The target is ATP synthase subunit delta from Lachnospiraceae.

Target sequence: MTQTVINYAKVLYELQIPDEIVMEAETYFQNVPELGDALANPVIPLNEKYAVIEDLFTDQMKNFLKTVCKNGRMRQIREIFDVYQTYSKSQRNILQATLVYVTEPTEEQKEKFKVFLKERYGCRGVELKLLEDRELIGGFVLRAGEREFDWSIRGRIKQLEQKLIRR

Starting nanobody, numbered sequentially: QVQLQESGGGLVQAGGSLRLSCAASGSISITVDTTWYRQAPGKQREWVATMDFLDMTDYASSVEGRFTLSRDNAKNTVYLQMNSLKPEDTAVYYCNLETVRAEYWGQGTQVTVSS

Computed backbone of the complex, before any changes:
């Protein structure tokens, strides 16, 4: 990840373009790899590259893409979008977490875990990555940042043993 | 803000059944754990059963198989169904609600099991 890529991603974020519009543009480059190759090709005149950008992208995106194109950075356009997505999420105070399971969680259970994390960390939103681990035997483990919350069958057995050890 | 109302206690003969209710008035998080404790005269308060916000339940060995927790989401109420009651179950039963930020206790409901 170069500093140049990071700088372009931050500029894109500061333009305050709606995410759906940025994602639409990103999808164009993902679905049509030839587009990025053509816009990166030094043999093609800049005015022809600009015409393609004008035809394919919204007013909000085209000036940014023209700037990337003019500065010879189109080979990195997908990486710029990837960094933008990560940077944008961090700026919007969205907590990323992993929910480890044996039986896939219901939508109700997912919402309860998200509310738990919002209340614990004071964040505006939560993105849950789901990870199956049959070695849990049952229940859930929730990982967020440096912390792990254990609602697995193993964890419940350990909690019961601790309750039985009374002095 | 939040007030707990326990109900369902009373006098019952050994072998009988009672259902205790723990109802919260006011706004409370959906990430609430509900725990029942009991305290007999002259004894320390002891843990009876817990239902966490994921509806997973744990029971003290002295009540396991006889007591069952359940939840009515429409009424925001947790129930403790007590079957096969014994004189040693005689106690004041307390409901405890615990959220990430706060803990609430009810005033208790008396359960008396006669032989």
């Amino acid at each position: 990840m170069t500093q140049t890529v990071i700088n372009y991603a931050k500029v894109l974020y500061e333009l305050q373009i709606p995410d759906e519009i940025v994602m639409e543009a990103e999808t164009y480059f993902q679905n049509v790899p030839e587009l990025g190759d053509a816009l990166a090709n030094p043999v093609i005149p800049l005015n022809e590259k600009y015409a393609v950008i004008e035809d394919l992208f919204t007013d909000q995106m085209k000036n940014f893409l023209k700037t990337v194109c003019k500065n010879g950075r189109m080979r990195q356009i997908r990486e710029i979008f990837d960094v933008y997505q990560t940077y944008s999420k961090s700026q919007r105070n969205i907590l990323q977490a992993t929910l480890v399971y044996v039986t896939e969680p219901t939508e109700e259970q997912k919402e309860k875990f998200k509310v738990f994390l919002k209340e614990r960390y004071g964040c505006r939103g939560v993105e849950l990555k789901l990870l199956e681990d049959r070695e849990l035997i049952g229940g859930f483990v929730l990982r967020a940042g440096e912390r792990e919350f254990d609602w697995s069958i193993r964890g419940r057995i350990k909690q019961l043993e601790q309750k039985l050890i009374r002095r | 803000q939040v007030q707990l109302q326990e109900s369902g206690g009373g006098l019952v003969q050994a072998g009988g059944s009672l259902r205790l209710s723990c109802a919260a008035s006011g706004s409370i998080s959906i990430t609430v754990d509900t725990t029942w404790y009991r305290q007999a005269p002259g004894k320390q308060r002891e843990w009876v059963a817990t239902m966490d916000f994921l509806d997973m339940t744990d029971y003290a060995s002295s009540v396991e198989g006889r007591f069952t927790l359940s939840r009515d989401n429409a009424k925001n109420t947790v129930y403790l169904q007590m079957n096969s009651l014994k004189p040693e179950d005689t106690a004041v039963y307390y409901c405890n609600l615990e959220t990430v930020r706060a803990e609430y206790w009810g005033q208790g409901t008396q359960v008396t099991v006669s032989s």

Every structure and outcome here is a computer prediction, with no laboratory measurement behind it.

## Mutant 1

Q: The starting nanobody is the template, the design each mutant is built on and compared with. It has no reliable pose, so its contacts are unknown. Does Thr50→Val + Phe53→Asp, in its CDR2 loop, improve predicted affinity?

A: No, predicted affinity drops. The pose stays uncertain, and neither the lost hydroxyl nor the swap of ring for charge can be singled out.

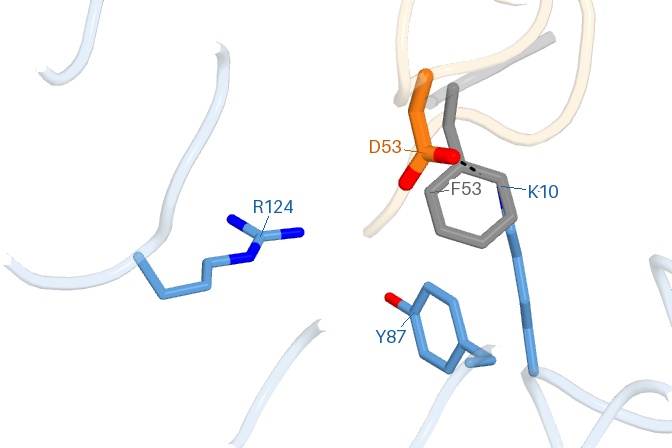
Phe53→Asp in overlaid poses, with the old side chain gray, the new one orange, and target Lys10, Tyr87 and Arg124 blue. Dashes in these pictures mark polar contacts in a single prediction; the text counts only contacts that most of the models share.

## Mutant 2

Q: True or false: Leu54→Gly + Asp58→Asn, also in CDR2, would cost the binder some predicted binding.

A: True, binding is predicted to weaken. A hydrophobic side chain and a negative charge go together, and no dependable pose shows which matters.

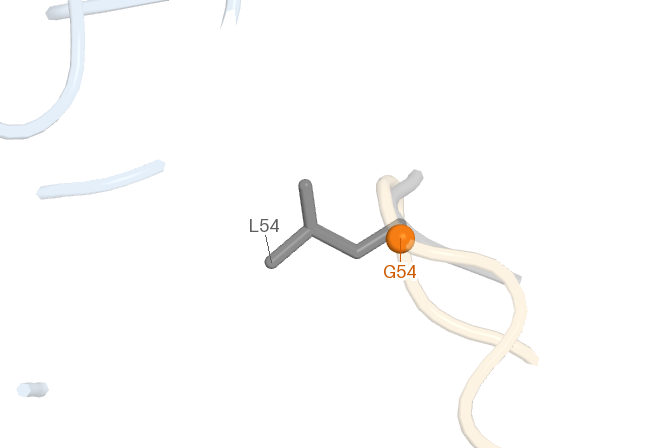
Leu54→Gly in overlaid poses, with no target residue nearby.

## Mutant 3

Q: Does Ser29→Asn, in CDR1, make a better or a worse predicted binder?

A: A worse one, as modelled. A larger amide replaces the hydroxyl, but no trustworthy contacts explain the loss.

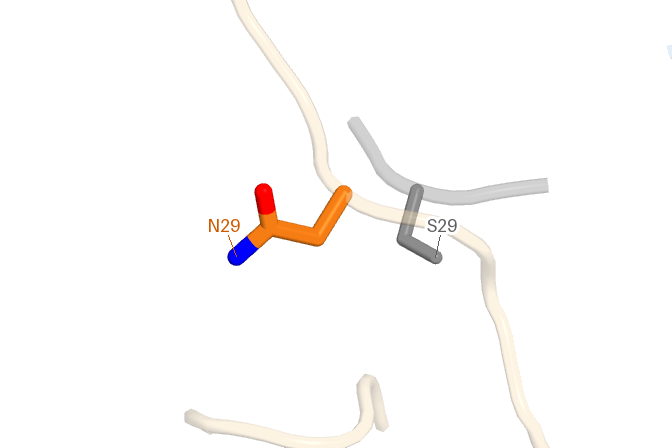
Ser29→Asn in overlaid poses, with no target residue nearby.

## Mutant 4

Q: Is Thr31→Ser + Tyr59→Arg, spanning CDR1 and CDR2, expected to improve affinity?

A: No, computed affinity falls. The pair removes a methyl group and trades a ring for a positive charge, leaving the pose unresolved.

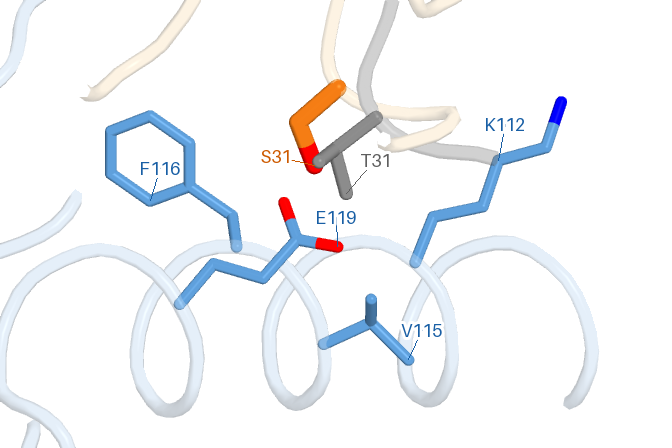
Thr31→Ser with target Lys112, Val115, Phe116 and Glu119.

## Mutant 5

Q: True or false: Asp52→Trp, in CDR2, would weaken modelled binding.

A: True, modelled binding weakens. Losing the acid or adding bulk could be responsible, but the pose is too doubtful to say.

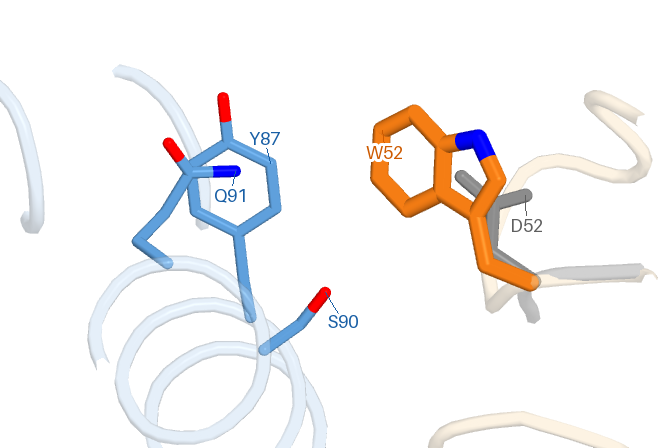
Asp52→Trp in overlaid poses, with target Tyr87, Ser90 and Gln91.

## Mutant 6

Q: Is the binder predicted to be better or worse with Tyr59→Arg alone?

A: Worse, by prediction, and still without a convincing pose. This change is unfavorable even without Thr31→Ser, whose own effect remains unknown.

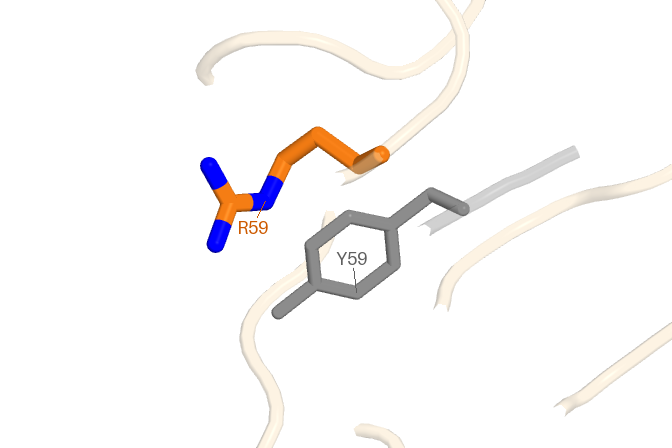
Tyr59→Arg, with no target residue nearby.

## Mutant 7

Q: Does Phe53→Ile + Val100→Met, in CDR2 and CDR3, raise predicted affinity?

A: No, predicted affinity declines. Both positions stay hydrophobic, so shape may matter, though no reliable contacts confirm this.

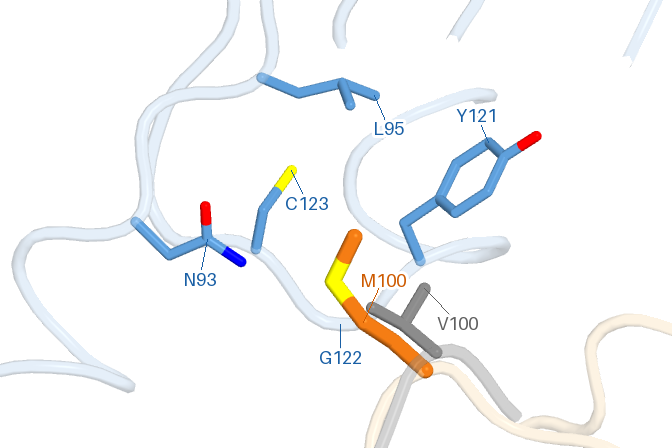
Val100→Met in overlaid poses, with target Asn93, Leu95 and Tyr121.

## Mutant 8

Q: True or false: Asp55→Ser, in CDR2, is expected to cost some binding.

A: True, a loss is expected. The loop gives up a negative charge, but the pose is too uncertain to identify a partner.

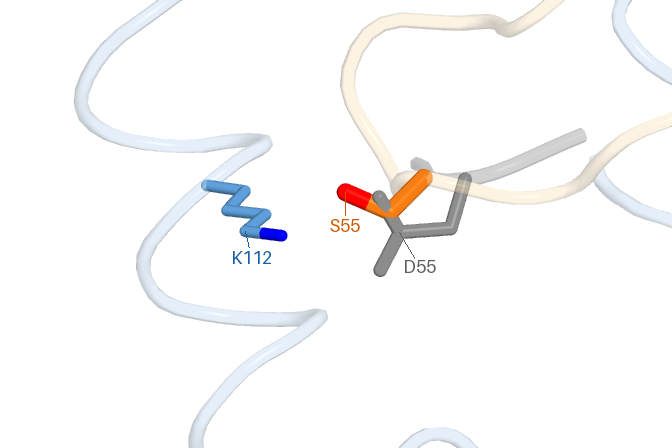
Asp55→Ser with target Lys112.

## Mutant 9

Q: Does Val100→Lys, in CDR3, give a better or a worse modelled binder?

A: A worse modelled binder, again without a firm pose. Like methionine, lysine is long and flexible, so this position may prefer something compact.

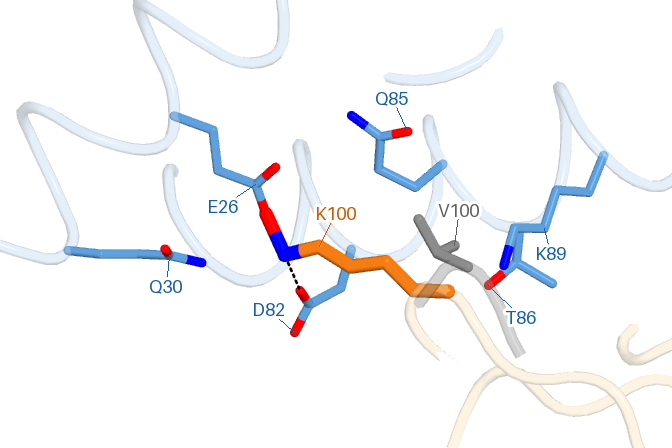
Val100→Lys in overlaid poses, with target Glu26, Asp82 and Gln85.

## Mutant 10

Q: Would Leu54→Tyr, in CDR2, improve computed affinity?

A: No, computed affinity drops. Tyrosine is larger and more polar than leucine, but the unsettled pose offers no explanation.

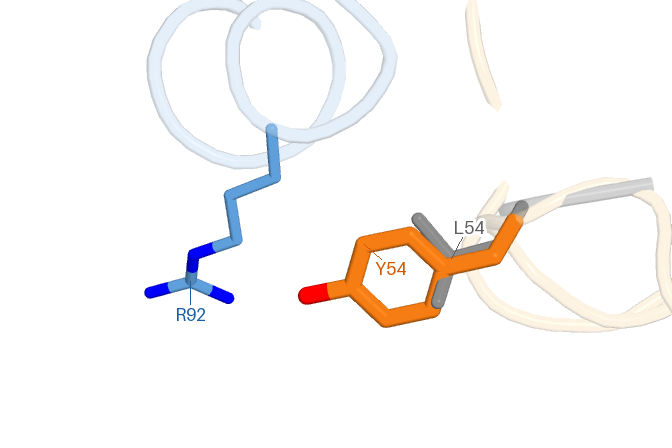
Leu54→Tyr in overlaid poses, with target Arg92.

## Mutant 11

Q: True or false: Ser29→Thr, in CDR1, would reduce predicted binding.

A: True, predicted binding is reduced, although the hydroxyl survives. No credible pose shows why an extra methyl group matters.

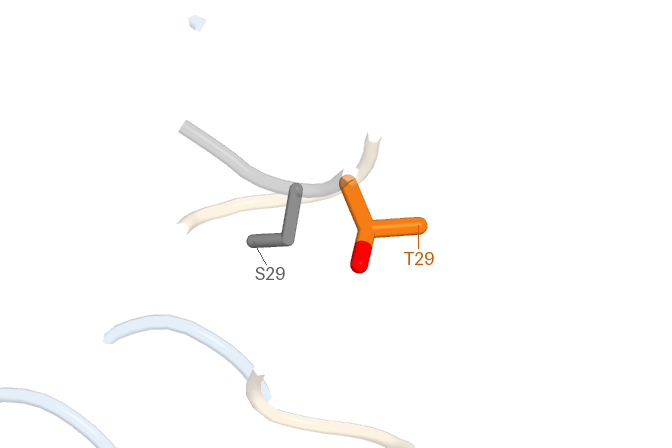
Ser29→Thr in overlaid poses, with no target residue nearby.

## Mutant 12

Q: Is Ser29→Tyr expected to make a better or a worse binder?

A: A worse one is expected, and the pose remains doubtful. All three replacements for serine are larger, hinting that small size suits this position.

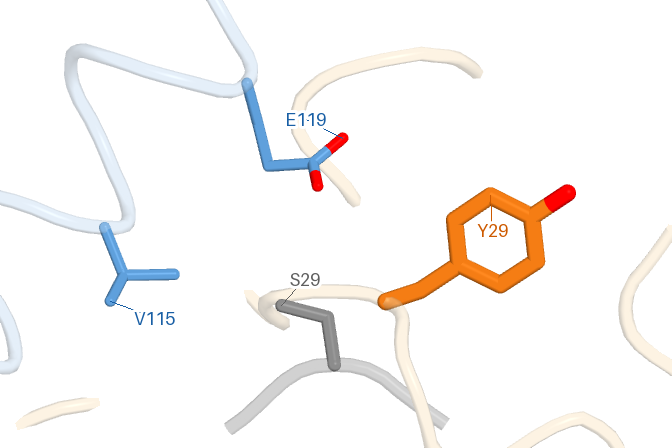
Ser29→Tyr with target Val115 and Glu119.

## Mutant 13

Q: The template is still the starting design, with no assignable contacts. Does Val32→Ile, in CDR1, improve predicted affinity?

A: Yes, predicted affinity improves, and a confident pose emerges. Ile32 rests against target Phe116, and its extra carbon may help it fit that hydrophobic ring. This mutant becomes the template.

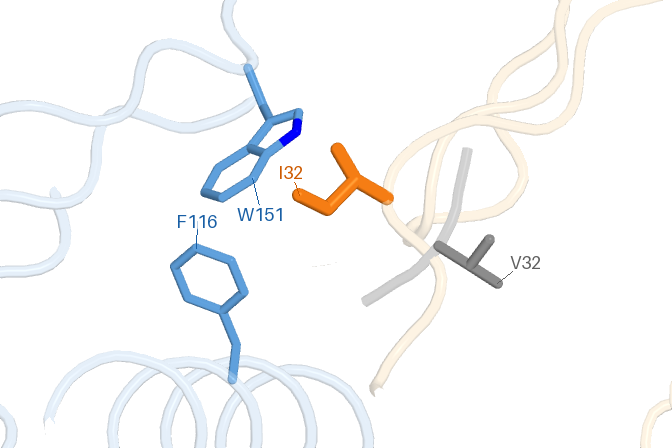
Val32→Ile with target Phe116 and Trp151.

## Mutant 14

Q: In the template, Ser29 touches and hydrogen-bonds to target Glu119, while Thr50 lies against target Lys163. True or false: Ser29→Thr + Thr50→Pro would cost predicted binding.

A: True, the predicted loss is large, and the pose becomes unreliable. Proline lacks a backbone NH and may distort the strand leading into CDR2. However, Ser29→Thr was unfavorable alone earlier, so proline cannot take all the blame. The template stays.

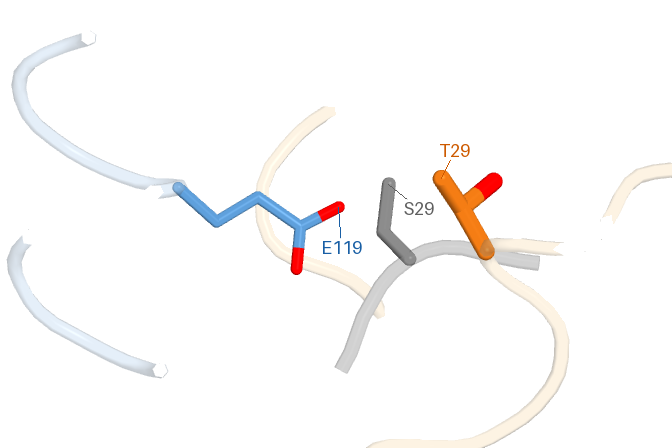
Ser29→Thr in overlaid poses, with target Glu119.

## Mutant 15

Q: The binder's Thr50 contacts target Lys163, and its Met56, in CDR2, contacts target Arg156. Does Thr50→Ser + Met56→Trp make a better or a worse predicted binder?

A: A better predicted binder. Ser50 still meets Lys163, while Trp56 keeps Arg156 and reaches target Gly139. A broad ring plausibly suits both an arginine side chain and the exposed backbone of a glycine, though neither change is tested alone.

The gain comes despite apparent costs. The binder loses Ser29's hydrogen bond to Glu119 and Glu98's salt bridge to Lys163, and its Arg71 now sits near the like-charged target Lys112. Both changes join the template.

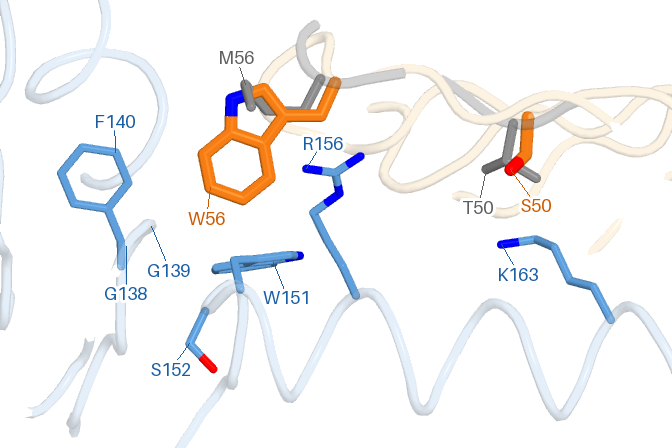
Thr50→Ser + Met56→Trp with target Gly139, Trp151, Arg156 and Lys163.

## Mutant 16

Q: The binder's Thr35, at the end of CDR1, also touches target Lys163. Does Thr35→Pro improve modelled affinity?

A: No, modelled affinity drops sharply, and no dependable pose remains. Proline removes a hydroxyl beside the lysine and probably disrupts the strand's backbone hydrogen bonding. The template keeps Thr35.

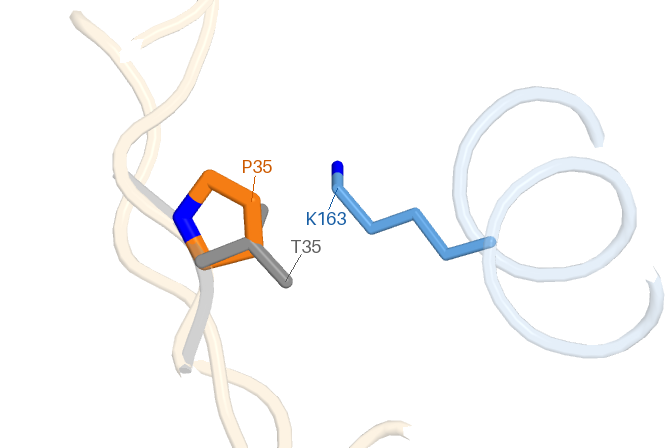
Thr35→Pro in overlaid poses, with target Lys163.

## Mutant 17

Q: The binder's Ile30, in CDR1, sits against target Val115 and Glu119, and its backbone hydrogen-bonds to Glu119. True or false: Ile30→Phe would cost predicted binding.

A: False; predicted binding rises greatly. Phe30 keeps those contacts and extends to target Lys112 and Phe116. The larger ring likely covers more of this helix's nonpolar surface, including the lysine's hydrocarbon stem. Elsewhere, the binder's Trp56 gains contact with target Ile153, while its Arg101 loses a salt bridge to Glu119. Phe30 joins the template.

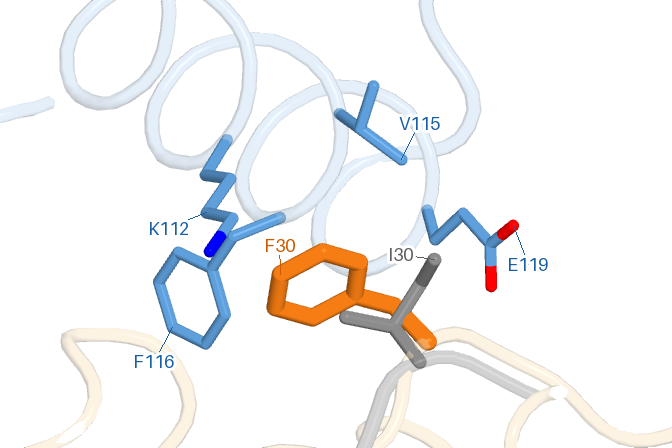
Ile30→Phe with target Lys112, Val115, Phe116 and Glu119.

## Mutant 18

Q: The binder's Asp58, in CDR2, leans on target Leu160. Does Asp58→His give a better or a worse computed binder?

A: A worse computed binder. His58 still touches Leu160, and the binder's Trp105 picks up target Arg166. However, the template's Ser50 hydrogen bond to Lys163 disappears, as does Trp56's contact with Ile153. Histidine may nudge these neighbors, and an acid may better suit this positively charged helix, consistent with the earlier loss when Asp58→Asn was paired with Leu54→Gly. The template keeps Asp58.

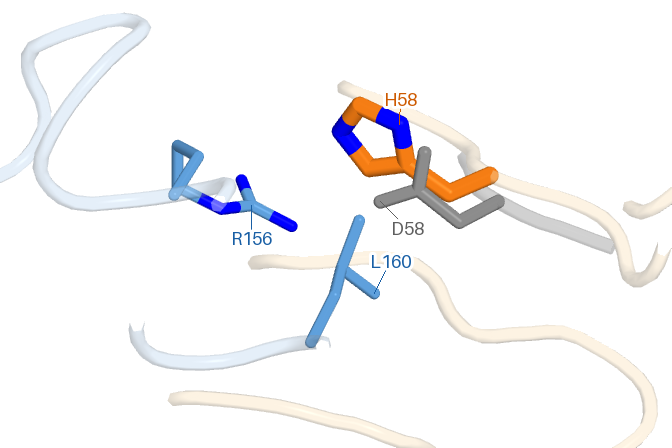
Asp58→His with target Arg156 and Leu160.

## What the target wants

The best design carries Ile30→Phe + Val32→Ile + Thr50→Ser + Met56→Trp. It has a confident pose and is predicted to bind far better than the start.

Final sequence: QVQLQESGGGLVQAGGSLRLSCAASGSISFTIDTTWYRQAPGKQREWVASMDFLDWTDYASSVEGRFTLSRDNAKNTVYLQMNSLKPEDTAVYYCNLETVRAEYWGQGTQVTVSS

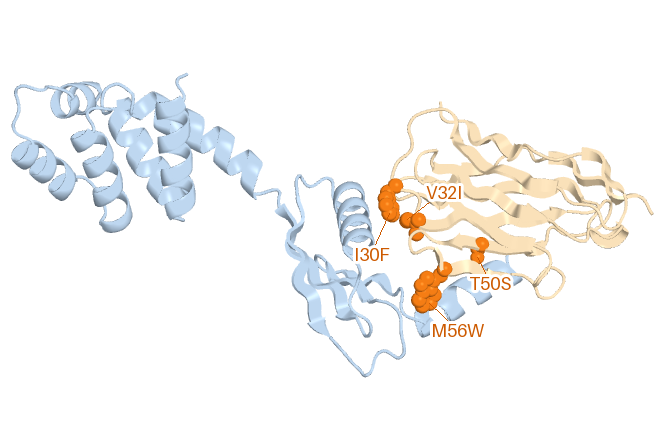
The final complex, with the target pale blue, the binder pale orange and changed side chains as orange spheres.

The predictions favor hydrophobic side chains around target Phe116, supplied by the binder's Phe30, Ile32 and compact Val100. The binder's Phe53 and Leu54 cover target Phe113 and Trp151. Its broad Trp56 ring spans target Gly139, Ile153 and Arg156, and framework Trp47 lies along target Leu160, Lys163 and Leu164.

The target's positive charges pair with acids on the binder: Lys112 with Asp55, Arg156 with Asp52, Lys163 with Asp33, and Arg166 with Glu103. Small hydroxyl side chains at binder positions 35 and 50 hydrogen-bond to Lys163, while the binder's Gln44 and Arg45 backbone hold target Arg167.

The predictions disfavor proline at binder position 35 and possibly 50, and replacing the aspartates at 52, 55 or 58. On evidence from uncertain poses, they also argue against enlarging Ser29, tyrosine at 54, arginine at 59 and lysine at 100.